# Fitting a minibinder to pantetheine-phosphate adenylyltransferase

How does a small helical protein satisfy a site that is polar in one place and greasy right beside it? That was the problem posed by pantetheine-phosphate adenylyltransferase from Massilicoli timonensis, an enzyme of coenzyme A biosynthesis. The site combined a pocket of exposed backbone and basic side chains with a leucine-rich helical face and a flanking loop.

Target sequence: MIVYPGTFDPITKGHMELIARAAAQFQEVVVLVMENPAKTCLFSVEERIEMIDHAISGFPNVRVTSGSGLAVQAVQQLGATMMLRGLRSAADFALEETLARNNAHLAPQVETIWMLANAETAFISSSAVKEVLHCGGKIDGYVDAHVKAKLLEKNAHQRI

Starting binder, 84 residues: DSSSDRFEFIAEVAENLIAILEEKAEESSNPDSQEFFRENAEELEQIIDEARNGDEGAIERFIELASIILDDDSFVVFYNLLIQ

The two are predicted to dock like this:
Amino acid sequence: MIVYPGTFDPITKGHMELIARAAAQFQEVVVLVMENPAKTCLFSVEERIEMIDHAISGFPNVRVTSGSGLAVQAVQQLGATMMLRGLRSAADFALEETLARNNAHLAPQVETIWMLANAETAFISSSAVKEVLHCGGKIDGYVDAHVKAKLLEKNAHQRI
Amino acid sequence: DSSSDRFEFIAEVAENLIAILEEKAEESSNPDSQEFFRENAEELEQIIDEARNGDEGAIERFIELASIILDDDSFVVFYNLLIQ
């Protein structure tokens, strides 16, 4: 079991590329939707879980759940010893090293596993999707059709 | 001292964010974007100094900058470590 924590607001093709690769390497992948108490998310936890559940339907060994607080504590509560993180650049790794060392101090039995993002999807992030949509651009290359429909619905109400 | 550990964590992450901003500035061909990235890097340097001197307001400014610089998936992991 490997746990992939994130906000997923919303789930993107960048996330799905890593999930698909992890599903090929590990017996089970748990996508862990984290609550973000410092920011107002565009989608509720429930909405994010629904979109992820739809996106992962083709992967019998991938499931979604939610959690709050420390990512490593949520990993432990799931009975896992491995946490997946993505990397997009060398500067990203410096931050990820700092986070992993602090996480290892708090939960020594949880190992951080990194996957280098595919160059073709490395530019895709939830904030990039929202920015492109705000500027009137096409988002088909960033998210699946189900997520696109959810984003267009939210954007029509012009909520932040 | 848990206050000292917290400020060390802030300083380390702030240096990581500075490196991220410098990378973005080097990759950009837009002078306005380059200036934006460098201005935020300078503010982070000031935050490191203020946090080491015990300025509680520096932590709030740091969280705001981190929320702008980091994607949400990295931010949530960072933030929950900070408030621990």
């Amino acid at each position: 079991m490997i746990v992939y924590p994130g906000t997923f607001d919303p789930i993107t093709k960048g996330h799905m590329e890593l999930i698909a690769r992890a599903a090929a390497q590990f017996q089970e992948v748990v996508v862990l939707v984290m609550e973000n108490p410092a920011k107002t998310c565009l989608f509720s936890v429930e909405e994010r879980i629904e979109m992820i559940d739809h996106a992962i339907s083709g992967f019998p060994n991938v499931r979604v759940t939610s959690g709050s607080g420390l990512a490593v504590q949520a990993v432990q509560q799931l009975g896992a010893t491995m946490m997946l993180r993505g990397l997009r650049s060398a500067a990203d790794f410096a931050l990820e090293e700092t986070l992993a060392r602090n996480n290892a101090h708090l939960a020594p039995q949880v190992e951080t596993i990194w996957m280098l993002a595919n160059a073709e999807t490395a530019f895709i992030s939830s904030s990039a999707v929202k920015e492109v949509l705000h500027c009137g651009g096409k988002i088909d290359g960033y998210v699946d059709a189900h997520v696109k429909a959810k984003l267009l619905e939210k954007n029509a109400h012009q909520r932040i | 001292d848990s206050s000292s550990d917290r400020f060390e964590f802030i300083a380390e992450v702030a240096e990581n964010l500075i490196a991220i901003l410098e990378e973005k500035a080097e990759e950009s061909s837009n002078p306005d974007s380059q200036e934006f990235f460098r201005e935020n890097a300078e503010e982070l340097e000031q935050i490191i100094d203020e946090a080491r001197n015990g300025d509680e307001g520096a932590i709030e400014r740091f969280i705001e900058l981190a929320s702008i610089i980091l994607d949400d998936d990295s931010f949530v992991v960072f933030y929950n470590l900070l408030i621990q």

All the structures and outcomes here were computational predictions, and none was measured by experiment.

In the starting model, the binder's first helix lay along the target from S89 to N102. Its fourth helix, beginning at D72 and D73, reached into the polar pocket and ran between the target's M34–K39 segment and L99. Each trial was compared with the parent sequence, the best design up to that point. Substitutions always refer to the binder, and since both chains had an L70, I will say which is meant.

## 1. L70V/F75L

L70V/F75L scored far below the parent sequence. The binder's L70, in the loop before helix 4, had rested against target L95, which the shorter valine only grazed. On helix 4, F75 had covered target N36, A38 and K39, whereas leucine kept only A38. Both substitutions withdrew nonpolar surface, a plausible cause, though their shares could not be separated.

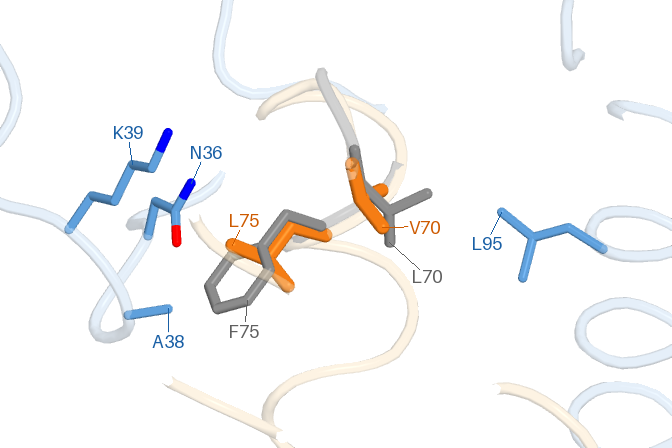
Binder substitutions L70V/F75L near target N36, A38, K39 and L95, with old side chains gray, new ones orange and target residues blue. The close-ups each come from a single predicted structure, whose polar contacts are dashed; the text follows the consensus of the predictions, so the two can differ.

## 2. E12Q/N80G

E12Q/N80G made no appreciable difference to the prediction. In helix 1, E12 had hydrogen-bonded to target T98, which glutamine merely brushed. In helix 4, N80 had bonded to the backbone of target G69 and leaned on target L70, and glycine gave up nearly all of that. These hydrogen bonds apparently contributed little, perhaps because water could serve equally well.

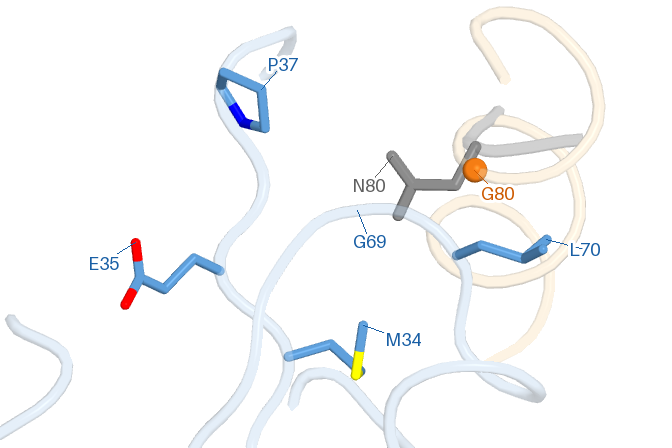
N80G with target M34, P37, G69 and L70.

## 3. N80G/Q84N

N80G/Q84N also scored about level with the parent sequence. Glycine again dropped the bond to target G69, and shortening the binder's terminal Q84 left only a faint contact with target L70. This suggested that the design depended little on either amide.

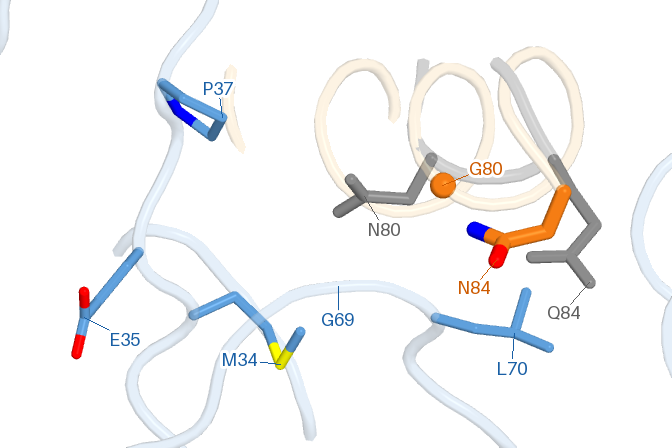
N80G/Q84N beside target G69 and L70.

## 4. L81F/Q84I

The L81F/Q84I variant was a much poorer predicted binder. Near the end of helix 4, L81 had sat among target L70, L99, N102 and N103. Phenylalanine kept these and added L106, while I84 still met target L70. Elsewhere, however, binder E23 lost its hydrogen bond to target S89, and binder S67 no longer lay against target K39. The bulky ring may have shifted the binder, but the local contacts alone did not explain the loss.

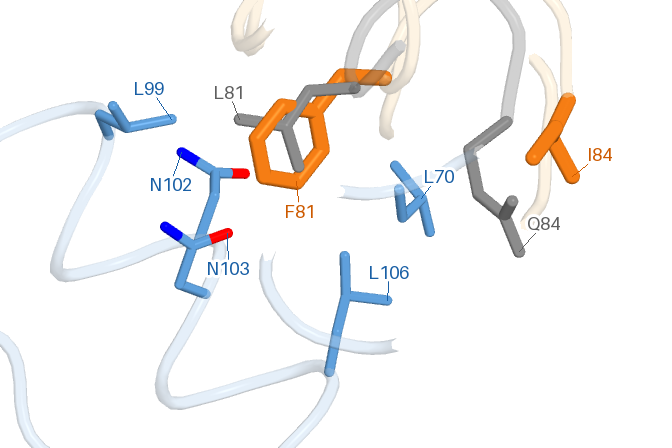
L81F/Q84I among target L70, L99, N102, N103 and L106.

## 5. D73Y/Y79F

D73Y/Y79F was computed to be strongly unfavorable. Binder D73 had hydrogen-bonded to target H15 and the backbone of T7 and F8. Tyrosine lay against target P5, G6, M34 and R85 but made none of those bonds. Further along helix 4, F79 kept target P37 and lost A38.

A carboxylate is well suited to backbone NH groups, and covering such groups without satisfying them is costly. That made position 73 the likelier culprit, although it was not changed alone.

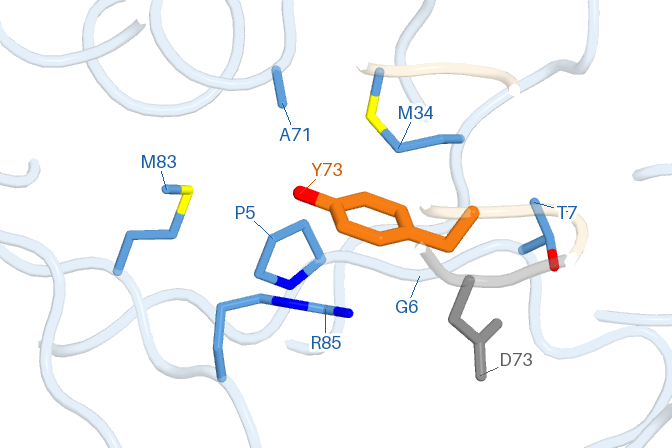
D73Y surrounded by target P5, G6, T7, M34 and R85.

## 6. S67T/D72K

S67T/D72K was expected to hurt badly, and the variant could not be placed reliably on the target. In the parent, S67 of helix 3 had bonded through its backbone to target K39, while D72 formed salt bridges with target K39 and K130. Reversing that charge might have eased repulsion from target D9, but it would also confront those lysines with another lysine, which probably mattered more.

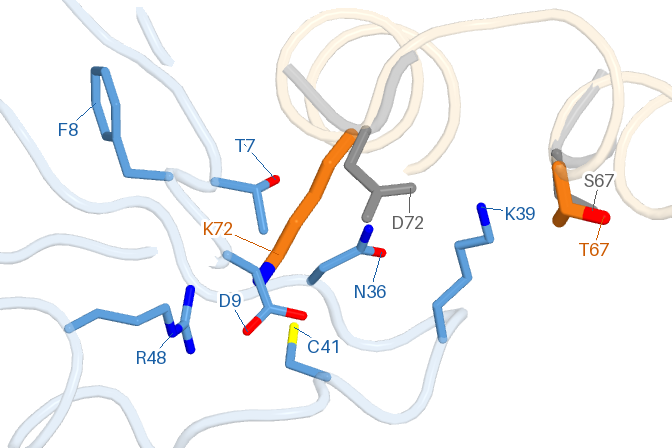
S67T/D72K laid onto the earlier design's pose, near target T7, D9 and K39.

## 7. S74W/Y79W

With S74W/Y79W, the design scored far below the parent sequence and had no trustworthy binding geometry. The binder's small S74 had hydrogen-bonded to target R85, and Y79 had rested on target P37 and A38. Tryptophan might simply have been too large, particularly in place of serine, but there were no dependable new contacts to check.

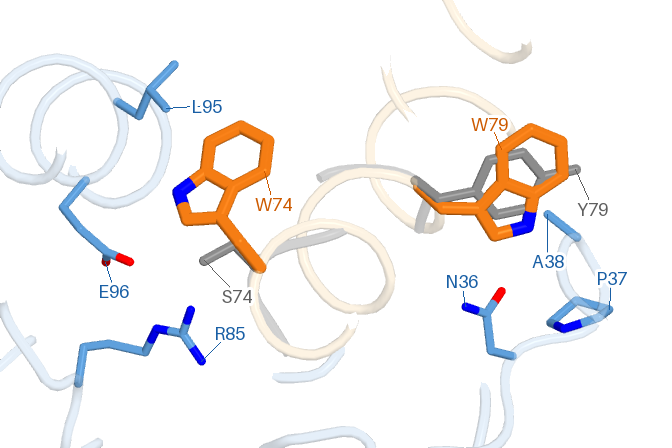
S74W/Y79W with target P37, A38, R85, L95 and E96.

## 8. S74A/L81I

S74A/L81I was computed to be roughly neutral. Alanine gave up the hydrogen bond to target R85 and made only glancing contacts. Isoleucine at 81 traded target L70 for L106, keeping L99, N102 and N103. Either both substitutions were mild or their effects cancelled, and the parent sequence stayed.

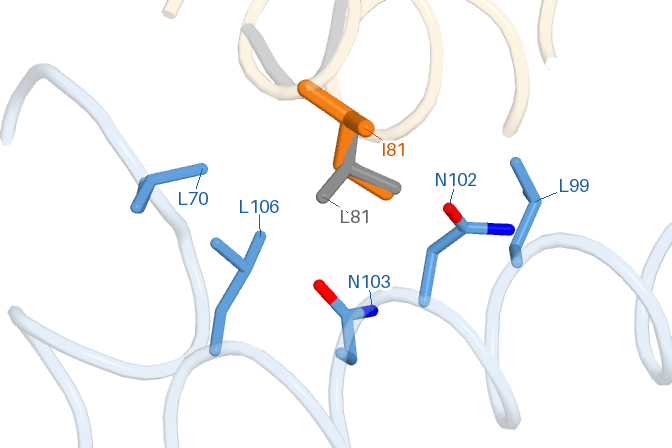
L81I among target L70, L99, N102, N103 and L106.

## 9. F75Q/Y79K

F75Q/Y79K gave a far poorer predicted binder, with no reliable docked position. The binder's F75 and Y79, a helical turn apart, had together covered the target's N36–K39 loop. Flexible polar chains would be poor stand-ins for flat rings against proline and alanine, and the new lysine might also have been repelled by target K39.

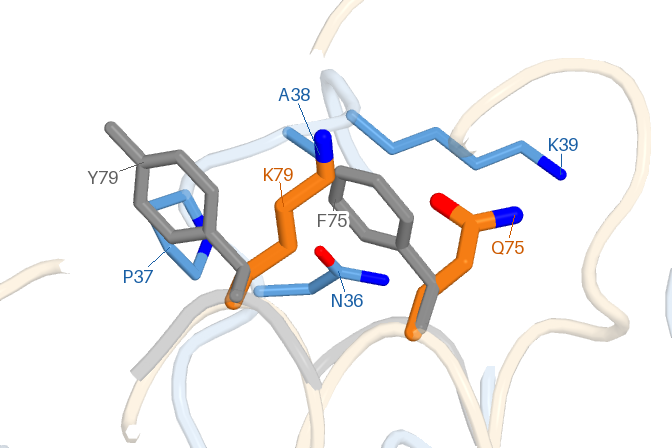
F75Q/Y79K beside target N36, P37, A38 and K39.

## 10. L70F/D73Q

L70F/D73Q was likewise computed to be very unfavorable, and its placement was uncertain. The binder's L70 had fitted against target L95, where a ring would need more room. Glutamine at 73 could still form hydrogen bonds, but it was longer than aspartate and lacked the charge that suited the pocket at target T7, F8 and H15. Either change could have been responsible.

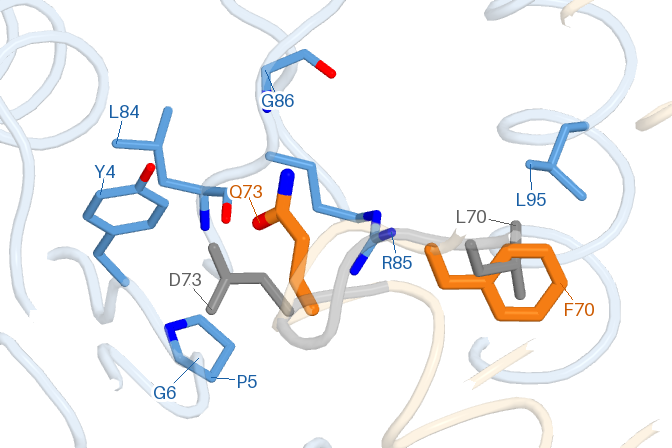
L70F/D73Q with target P5, G6, R85 and L95.

## 11. N80G/L81I

N80G/L81I scored above the parent sequence and took its place. As before, G80 surrendered the bond to target G69, and I81 moved from target L70 toward L106. Binder E12 also lost its hydrogen bond to target T98.

Each substitution had already appeared in neutral pairs, so neither could claim the gain alone. Perhaps removing the asparagine let the end of helix 4 settle with isoleucine against the target helix, though the contacts did not establish this.

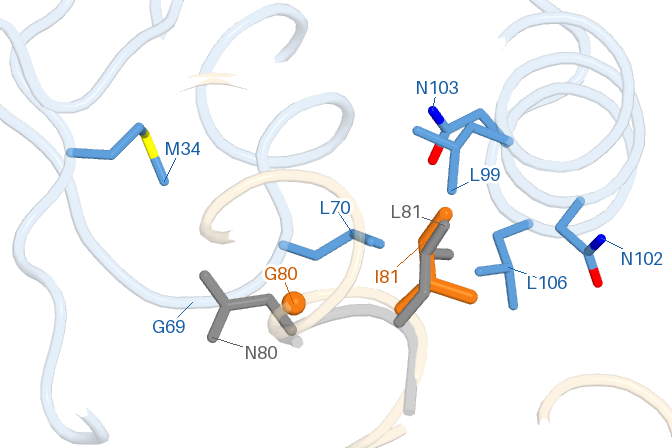
N80G/L81I with target G69, L70, L99, N102 and L106.

## 12. A19L/F78M

Added to that new parent, A19L/F78M was expected to help, and it too was carried forward. Binder F78 had scarcely reached target L99, whereas methionine made firm contact. In helix 1, L19 only skimmed target A91 and A94. Binder N16 gained a hydrogen bond to the backbone of target A94, while binder D72 lost its salt bridge to target K130.

A flexible nonpolar chain may have fitted L99 better than a rigid ring, but the credit belonged to the pair.

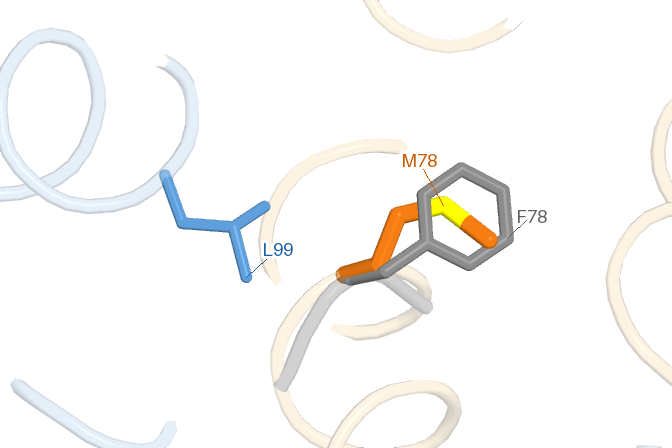
F78M next to target L99.

## 13. S67G/S74A

S67G/S74A left predicted binding essentially unchanged. Glycine preserved the hydrogen bond to target K39, which came from the binder's backbone and needed no side chain. Alanine at 74 again lost the bond to target R85 without evident cost.

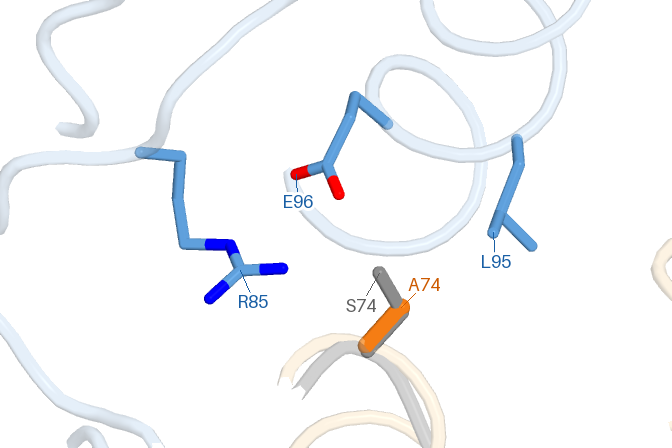
S74A near target R85, L95 and E96.

## 14. F9S/S74V

F9S/S74V was computed to be highly unfavorable. In helix 1, F9 had spanned target T98, L99 and N102, while serine retained just a trace of contact with N102. V74 exchanged the bond to target R85 for contact with L95, and binder E23 lost its hold on target S89 and A91. Removing the ring was a likely cause, but a branched valine might also have crowded position 74.

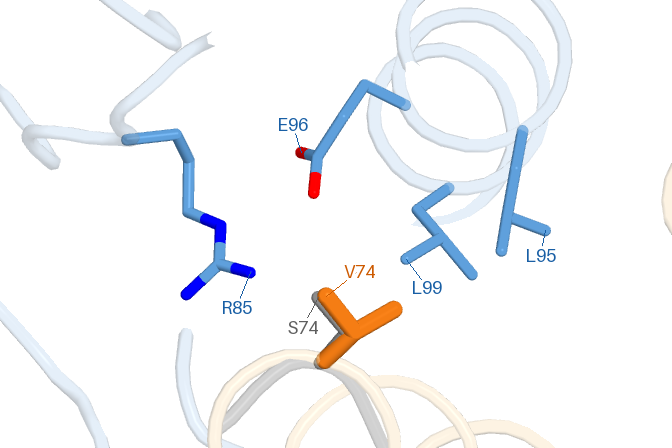
S74V with target R85, L95, E96 and L99.

## 15. S74A/V77I

S74A/V77I scored about the same as the parent sequence. A74 again lacked the bond to target R85. Binder V77 had only loose contacts in this parent, and the longer isoleucine reached target P5 and L99 properly. Binder N16, meanwhile, lost its bond to the backbone of target A94. The fuller packing brought no net gain.

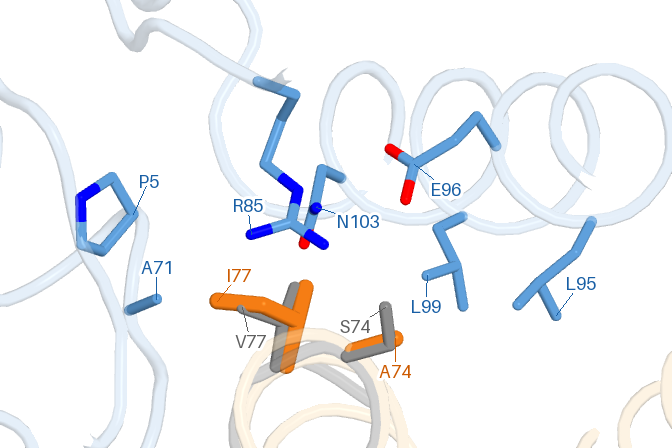
S74A/V77I among target P5, A71, R85, L95 and L99.

## 16. A11I/N16D

A11I/N16D was expected neither to help nor to hurt. Binder position 11 had no lasting contact with the target as either residue. Aspartate at 16 stayed against target A94 and L95 and kept the hydrogen bond to T98. It lost the bond to the A94 backbone, consistent with having no side-chain amide NH to donate, and that bond appeared dispensable.

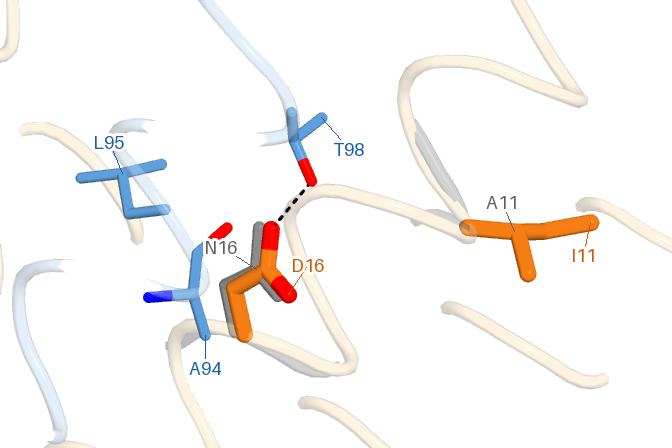
A11I/N16D with target A94, L95 and T98.

## 17. I20L/L70S

I20L/L70S scored below the parent sequence. Leucine at 20 met target A91 much as isoleucine had, but serine at binder position 70 lost target L95. Binder M78 also slipped off target L99, and regained polar bonds to target T98 and K130 evidently did not compensate. Losing the loop leucine seemed the likelier cause, as every pair that replaced it had fared worse.

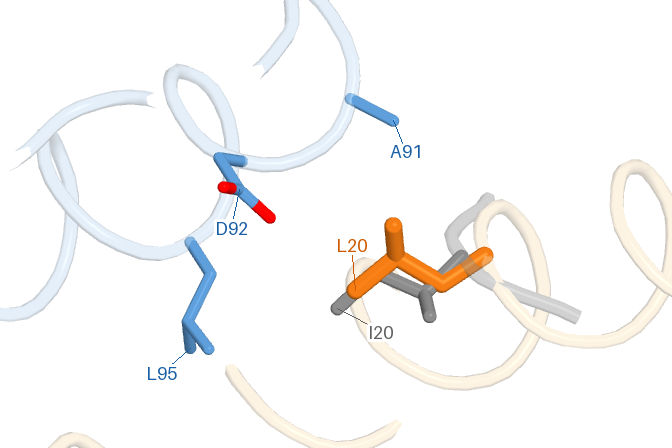
I20L beside target A91, D92 and L95.

## What this target wants from a binder

The best design came from trial 12 and carried A19L/F78M/N80G/L81I. It was a better predicted binder than the start, with a confidently modelled interface.

Final sequence: DSSSDRFEFIAEVAENLILILEEKAEESSNPDSQEFFRENAEELEQIIDEARNGDEGAIERFIELASIILDDDSFVVMYGILIQ

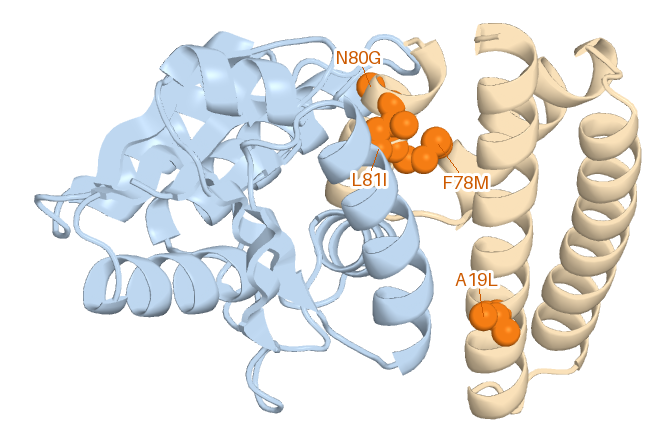
The whole final complex, with the target pale blue, the binder pale orange and side chains that differ from the start as orange spheres.

Because substitutions came in pairs, the lessons for single positions remained inferences. In the polar pocket, the predictions favored aspartates at the start of binder helix 4: D72 by target K39, and D73 against target T7, F8 and H15. Binder D71 added a salt bridge to target R88, though it was never varied. Nearby, position 74 did best small, as serine or alanine.

Around the pocket, the predictions favored well-fitted nonpolar side chains. These were binder F75 and Y79 over the target's N36–K39 loop, binder L70 against target L95, and binder F9, M78 and I81 around target L99, with I81 accompanied by G80. The side-chain hydrogen bonds of binder E12, S74 and N80 seemed expendable.

The predictions argued against reversing or removing the acidic charges at 72 and 73, trading the aromatic rings at 9, 75 and 79 for polar chains, resizing the leucine at binder position 70, or putting large rings at 74 and 81.